Engineer: What surface does this binder cover on the target, a carrier domain-containing protein from Streptomyces?

The target sequence is: MDTATARENRTEARTENEKPPGKEYIVGRFDLSALTALLHEAAGGGNELGEDDLDTLFLDLGYDSLALLQVTGVIERDYDVTLEEEAVDEAETPRQFLDLVNGALAGRAAV

The starting minibinder, 88 residues long, is: SPRRAYDAYLEAFKRAGRERLAAGEDMDGWLAAARRILAELERTGRLSGAALRRIIAREVPPEQFDDALRFNLRLFASNPVLRRVYRP

Folding the sequences together gives this model.
Amino acid sequence: MDTATARENRTEARTENEKPPGKEYIVGRFDLSALTALLHEAAGGGNELGEDDLDTLFLDLGYDSLALLQVTGVIERDYDVTLEEEAVDEAETPRQFLDLVNGALAGRAAV
Amino acid sequence: SPRRAYDAYLEAFKRAGRERLAAGEDMDGWLAAARRILAELERTGRLSGAALRRIIAREVPPEQFDDALRFNLRLFASNPVLRRVYRP
Repeated sequence: MDTATARENRTEARTENEKPPGKEYIVGRFDLSALTALLHEAAGGGNELGEDDLDTLFLDLGYDSLALLQVTGVIERDYDVTLEEEAVDEAETPRQFLDLVNGALAGRAAV
Repeated sequence: SPRRAYDAYLEAFKRAGRERLAAGEDMDGWLAAARRILAELERTGRLSGAALRRIIAREVPPEQFDDALRFNLRLFASNPVLRRVYRP
């Protein structure tokens, strides 16, 4: 059946040699569009987020800490990563949150 | 104060709920209940045991009621602010 891939996300040690297209947990996998979709699910709706919103506080965008808690849980489960609680609390804007998540994904994939 | 009660519940819920969500527990009803609890705390600065049970019964599936109630009772016992705002 499937190899050990299911038990662990495969990691590529080659800096460029495993830059294959289509890795679901790596580059471009968690962008503003993906974050917006999760926020809409958590809050039951909301405005579309554009690049002009990247530095706006989540609270000013209408998303409270419960929405972010739910989004964080979905990310940790679906992407098989752990986000440090204090770092999540300090990520008050979409940019900060995206940087946090993508940093964690890169750390897992950068083998 | 209502704001202090709101903030204390929100922080307690986040801390206790995060591990459950990461473990894949279905907490949709619990999050909906938490939003109603927060709204009540914001309005009045307090929450009765009857109000807590009504909110949980409304938002949480019946099979999860006892666990969700116990979860919330632990939150209200978890710090001095919440102990004062919860009225059994």

Analyst: The site is mostly helical. The target's Leu66, Leu69 and Gly73 form a nonpolar stretch, with Gln70, Arg77 and the acidic Asp64, Glu76, Glu85 and Asp89 nearby. All structures and binding changes here are computed, not measured. Each mutant is compared with the parent sequence, meaning the best design so far.

Engineer: After L31I, in the binder's second helix, how well does it bind?

Analyst: Better than before, the prediction says. The starting design has no reliable placement on the target, whereas the mutant settles with Ile31 against target Leu66 and Gln70. Isoleucine matches leucine in size but branches closer to the backbone, so shape probably makes the difference. L31I joins the parent sequence.

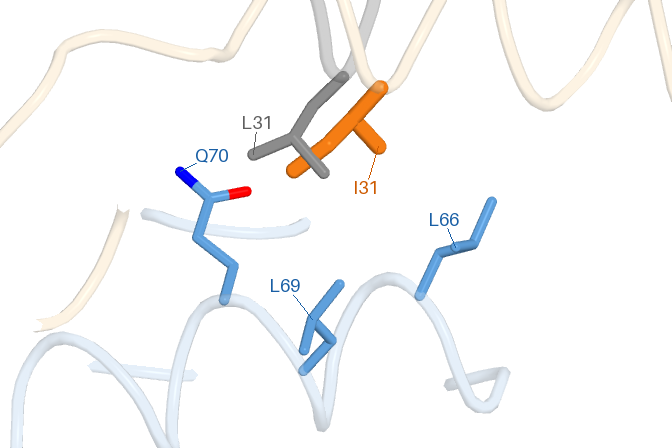
L31I beside target Leu66, Leu69 and Gln70, with the old side chain gray, the new one orange and target residues blue. In every panel, a dashed line is a polar contact in that particular model; the description keeps to bonds found in a majority of the models.

Engineer: Is I31E a gain, a loss or neutral for binding?

Analyst: A large predicted loss. Ile31 rests on target Leu66 and Gln70, but with glutamate no convincing complex forms. Burying a charge against a leucine is likely to be costly. Ile31 stays.

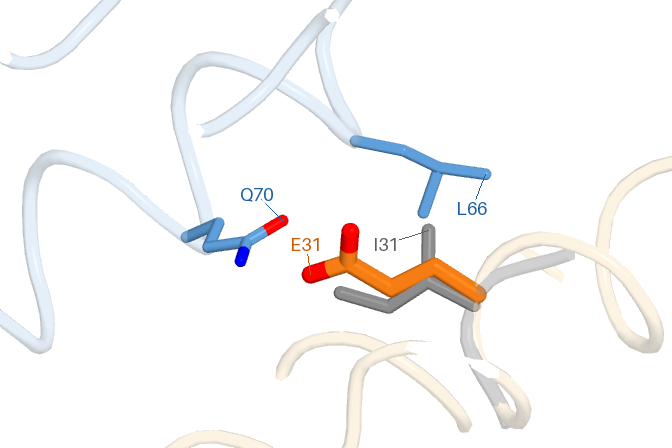
I31E laid onto the parent sequence's pose, with target Leu66 and Gln70.

Engineer: Should R35E go into the affinity-maturation round?

Analyst: No; it is predicted to undermine binding severely. Arg35, a turn along from Ile31, makes a salt bridge with target Asp64 and lies against target Leu66. The mutant has no dependable pose, plausibly because glutamate turns the attraction to Asp64 into repulsion.

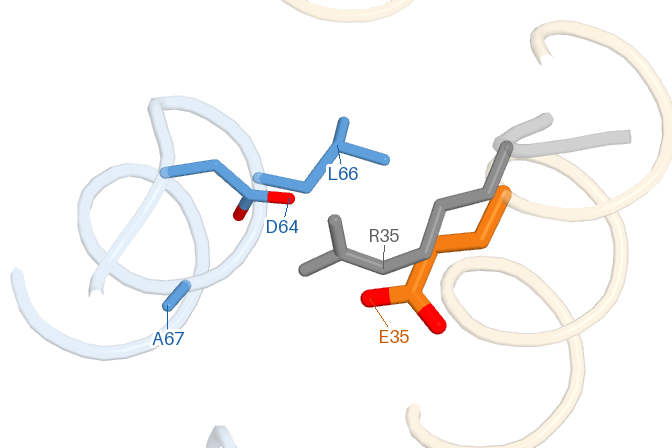
R35E with target Asp64, Leu66 and Ala67.

Engineer: How well does the binder do with R35K?

Analyst: Less well, by prediction. Lysine keeps the positive charge, yet the arrangement with Arg35 on target Asp64 and Leu66 gives way to an uncertain placement. Arginine's longer reach and flat, hydrogen-bonding guanidinium group may matter beyond charge, and it is retained.

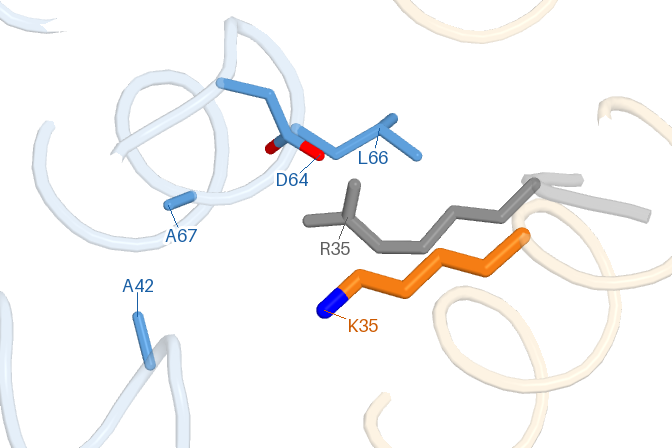
R35K with target Ala42, Asp64, Leu66 and Ala67.

Engineer: How would you label K14R+I31V: gain, loss or neutral?

Analyst: A computed loss. In the parent sequence, Lys14 in the first helix touches target Leu69 and pairs with target Asp89, while Ile31 covers target Leu66 and Gln70. The mutant cannot be placed with confidence. Valine may leave a gap, or arginine may fit poorly, but the two effects cannot be separated. Neither mutation is kept.

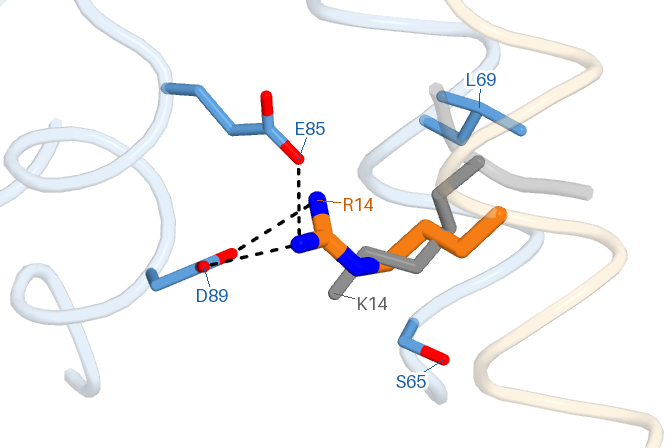
K14R with target Ser65, Leu69, Glu85 and Asp89.

Engineer: Does L21Y belong in the maturation round?

Analyst: No; modelled binding is far worse. Leu21, in the binder's first helix, leans on target Leu69, and tyrosine leaves the binder without a clear docking position. Its rigid ring may be too bulky for the space between the helices.

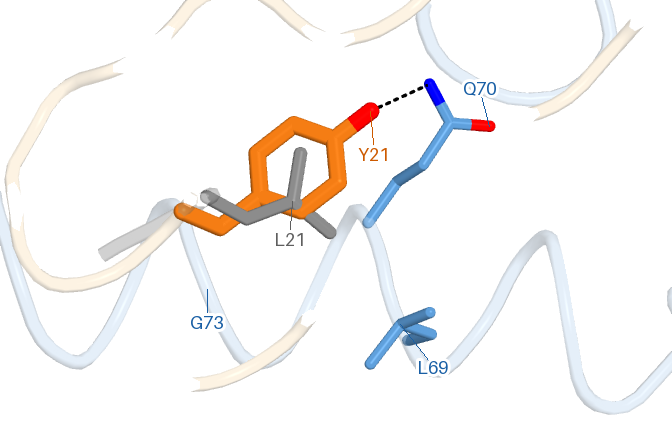
L21Y with target Leu69, Gln70 and Gly73.

Engineer: What happens to binding after R35N?

Analyst: It is expected to be much weaker, so Arg35 stays. No trustworthy pose emerges. Asparagine is neutral and short, so it presumably replaces neither the salt bridge to target Asp64 nor the packing on target Leu66. Lysine's milder loss fits the idea that both charge and reach count here.

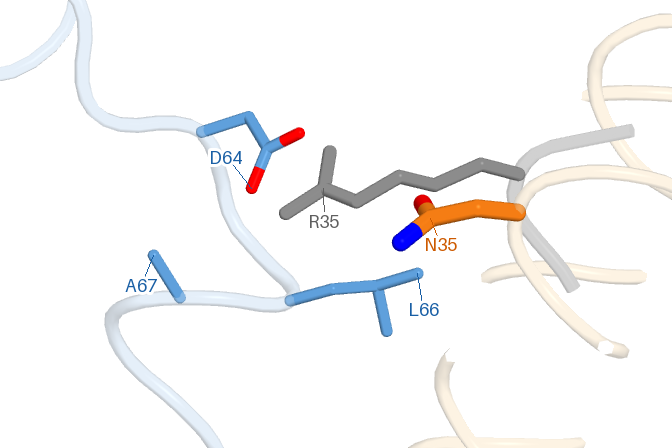
R35N with target Asp64, Leu66 and Ala67.

Engineer: Gain, loss or neutral for I31N?

Analyst: A loss, as modelled. Where Ile31 fits against target Leu66 and Gln70, asparagine leaves the binding position unresolved. It is roughly similar in size, but its polar amide is probably a poor partner for leucine. The parent sequence stands.

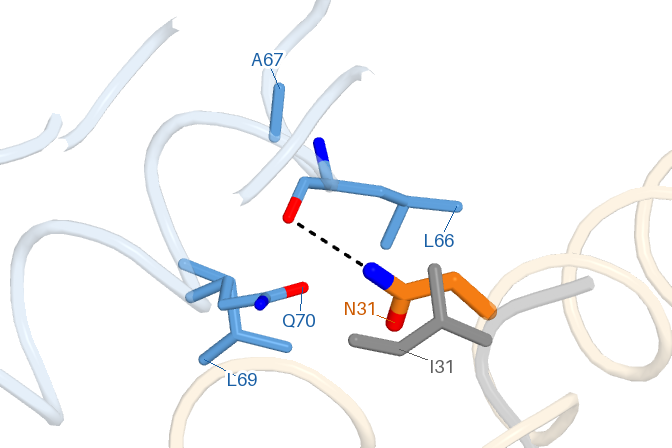
I31N with target Leu66, Ala67, Leu69 and Gln70.

Engineer: Should L10R+G24E be taken forward?

Analyst: No; predicted binding falls sharply. The binder's Leu10, in the first helix, sits on target Leu66, and its loop residue Gly24 only grazes target Arg77. The mutant has no settled pose. Putting a charge into the leucine contact is a reasonable suspect, though this pair alone cannot assign the blame.

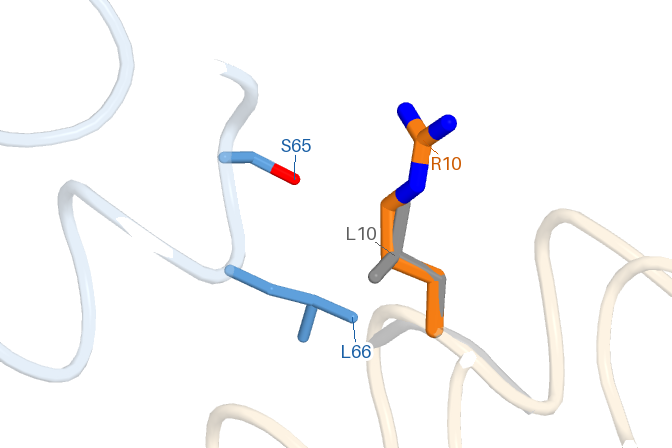
L10R laid onto the parent sequence's pose, with target Ser65 and Leu66.

Engineer: After L21A, how well does it bind?

Analyst: Probably less well, going by the prediction. Leu21 reaches target Leu69, whereas the alanine mutant finds no reliable placement. A methyl group is likely too short to supply that nonpolar contact, and the mutation is dropped.

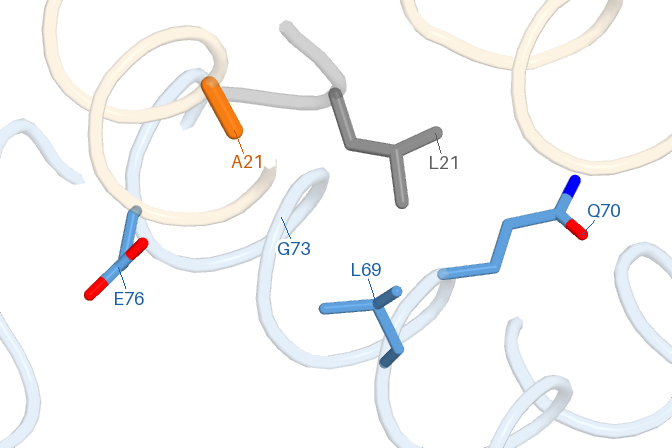
L21A with target Leu69, Gln70, Gly73 and Glu76.

Engineer: Which label does A22R get?

Analyst: A predicted gain. Ala22, late in the binder's first helix, brushes target Gly73, Glu76 and Arg77. Arginine makes similarly faint contact with target Glu76, Arg77 and Thr82, while binder Arg15 loses its salt bridge to target Glu85. A positive charge near Glu76 may help, but the contacts do not really explain the gain. A22R enters the parent sequence.

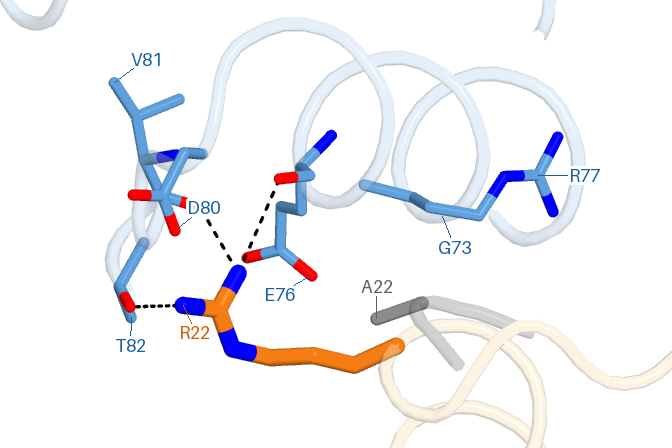
A22R with target residues including Gly73, Glu76, Arg77 and Thr82.

Engineer: Is I31H one to include in maturation?

Analyst: No; it is computed to damage binding badly. Ile31's fit against target Leu66 and Gln70 is replaced by no credible pose. Histidine's flat, polar ring probably suits this spot poorly. Since even leucine does worse than isoleucine, the position appears selective for shape as well as chemistry.

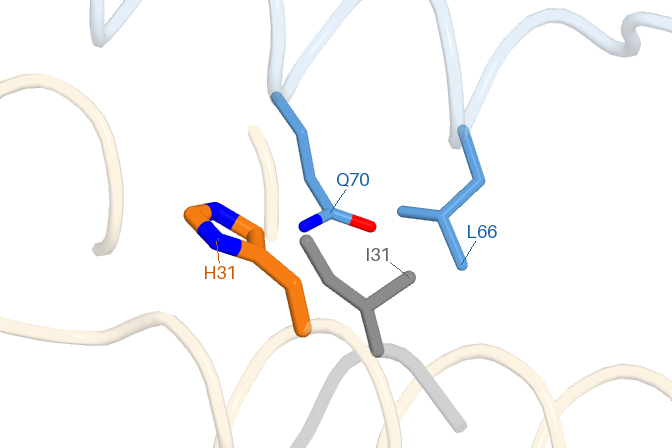
I31H with target Leu66 and Gln70.

Engineer: How well does R18K+L21I bind?

Analyst: Better than the parent sequence, as predicted. In the binder's first helix, Arg18 forms a salt bridge with target Glu76, hydrogen-bonds to the backbone of target Leu83 and rests on target Glu85. Lysine keeps the first two, makes a salt bridge with Glu85, and lies along target Leu69 and Glu76. Ile21 extends leucine's contact with Leu69 to target Gln70 and Gly73, where the lack of a side chain allows a close approach. The fit seems snugger, though neither mutation can be credited alone. Both are carried forward.

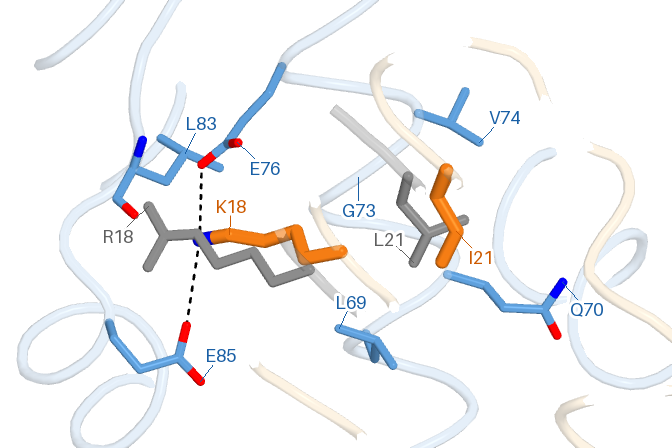
R18K+L21I with target residues including Leu69, Gln70, Gly73, Glu76, Leu83 and Glu85.

Engineer: Is G24E by itself a gain, a loss or neutral?

Analyst: A modelled loss. Gly24 hardly meets target Arg77, and glutamate packs against it, so the contacts do not account for the result. Glycine may allow a loop conformation that glutamate strains, and it stays. The steeper fall with L10R+G24E suggests L10R does harm of its own, although the parent sequences differ.

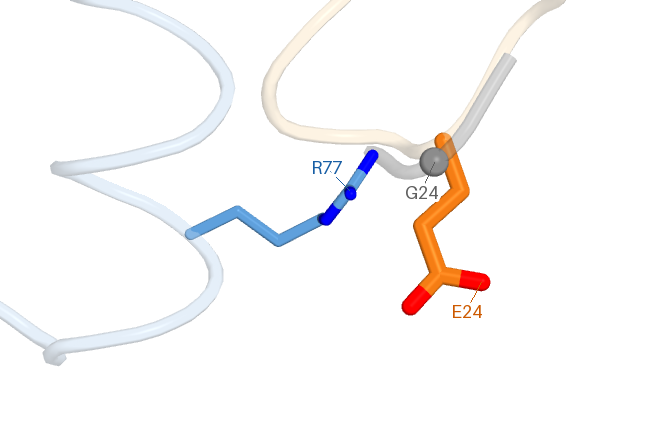
G24E with target Arg77.

Engineer: Should E11R go into the round?

Analyst: Yes; it is predicted to boost binding, and it joins the parent sequence. Glu11, in the binder's first helix, has no consistent contact with the target, and Arg11 only skims target Glu85. So light a touch explains little. Swapping a negative charge for a positive one near an acidic surface may help at longer range.

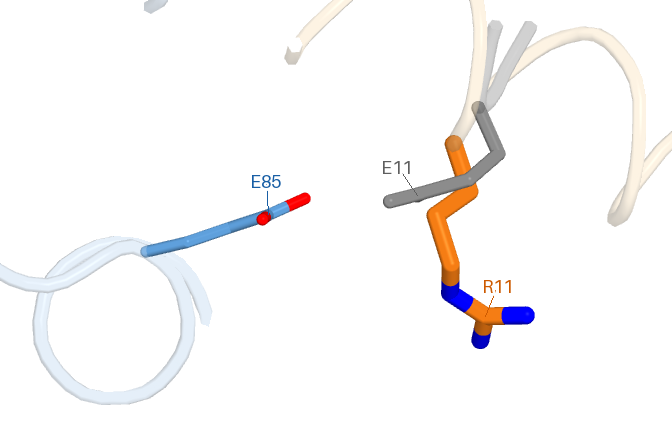
E11R with target Glu85.

Engineer: Where does binding stand after R11V+K18G?

Analyst: Far lower, in the prediction. Val11 loses arginine's light touch on target Glu85. Gly18 scarcely reaches target Leu69, giving up lysine's packing, its salt bridge to target Glu76 and its hydrogen bond to the target's Leu83 backbone.

Elsewhere, binder Lys14 shifts from target Leu69 to Ser65, and binder Arg22 meets target Glu85. Binder Ile21 leaves target Gln70, and binder Arg15 loses its Glu85 salt bridge, which is present again in the parent sequence. Removing Lys18 looks the likelier cause, especially as glycine tends to loosen helices, but neither mutation is isolated. Both are discarded.

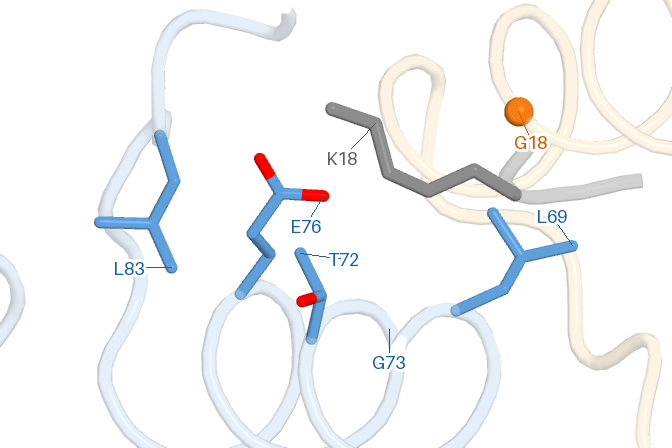
K18G with target Leu69, Thr72, Gly73, Glu76 and Leu83.

Engineer: How would you classify I21Y?

Analyst: As a large computed loss. Tyrosine keeps Ile21's contacts with target Gln70 and Gly73 but loses Leu69. Binder Lys18 also leaves Leu69, and binder Arg22 comes off target Gly73 and Glu76. New contacts, binder Lys14 on target Ser65 and binder Leu38 on target Leu66, evidently do not compensate. As with L21Y, the ring may wedge the helices apart. Ile21 stays.

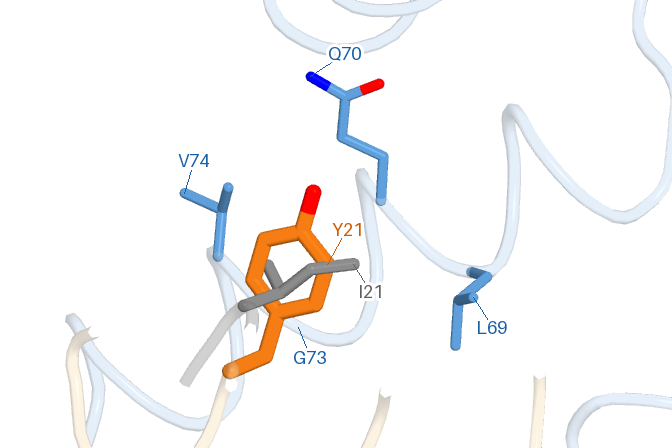
I21Y with target Leu69, Gln70, Gly73 and Val74.

Engineer: Which design comes out best overall?

Analyst: The one carrying E11R+R18K+L21I+A22R+L31I. It is predicted to bind far better than the start, with a confidently modelled interface.

Its sequence is: SPRRAYDAYLRAFKRAGKERIRAGEDMDGWIAAARRILAELERTGRLSGAALRRIIAREVPPEQFDDALRFNLRLFASNPVLRRVYRP

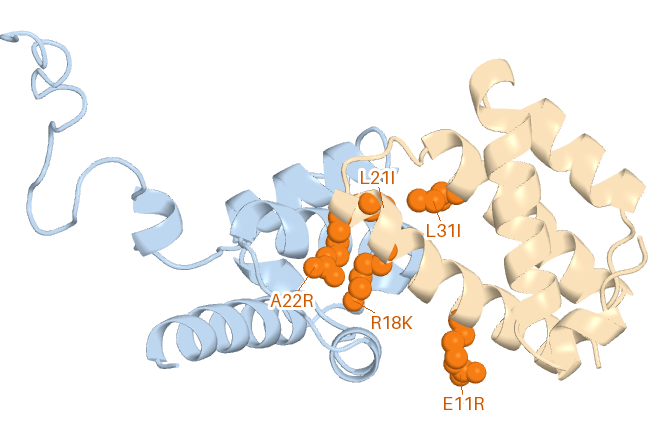
The final complex, with the target pale blue, the binder pale orange and side chains that differ from the start as orange spheres.

Engineer: What does this target want from a binder?

Analyst: The predictions favor a closely fitted nonpolar center. Binder Leu10, Phe13 and Ile31 cover target Leu66, Phe13 and Ile21 cover target Leu69, and binder Asp28 hydrogen-bonds to target Gln70 alongside. Position 31 does best with isoleucine, and position 21 with a medium-sized aliphatic side chain.

Around that center, they favor positive side chains that reach the target's acids: binder Arg35 to Asp64, Lys14 to Asp89, Arg15 to Glu85, and Lys18 and Arg22 to Glu76, with Arg11 at the fringe. They disfavor polar residues at binder position 31, tyrosine or alanine at 21, glutamate at the loop's Gly24, and replacing Arg35, even with lysine. Less certainly, because the evidence comes from paired mutations, they also disfavor arginine at 10 and removing the side chain at 18.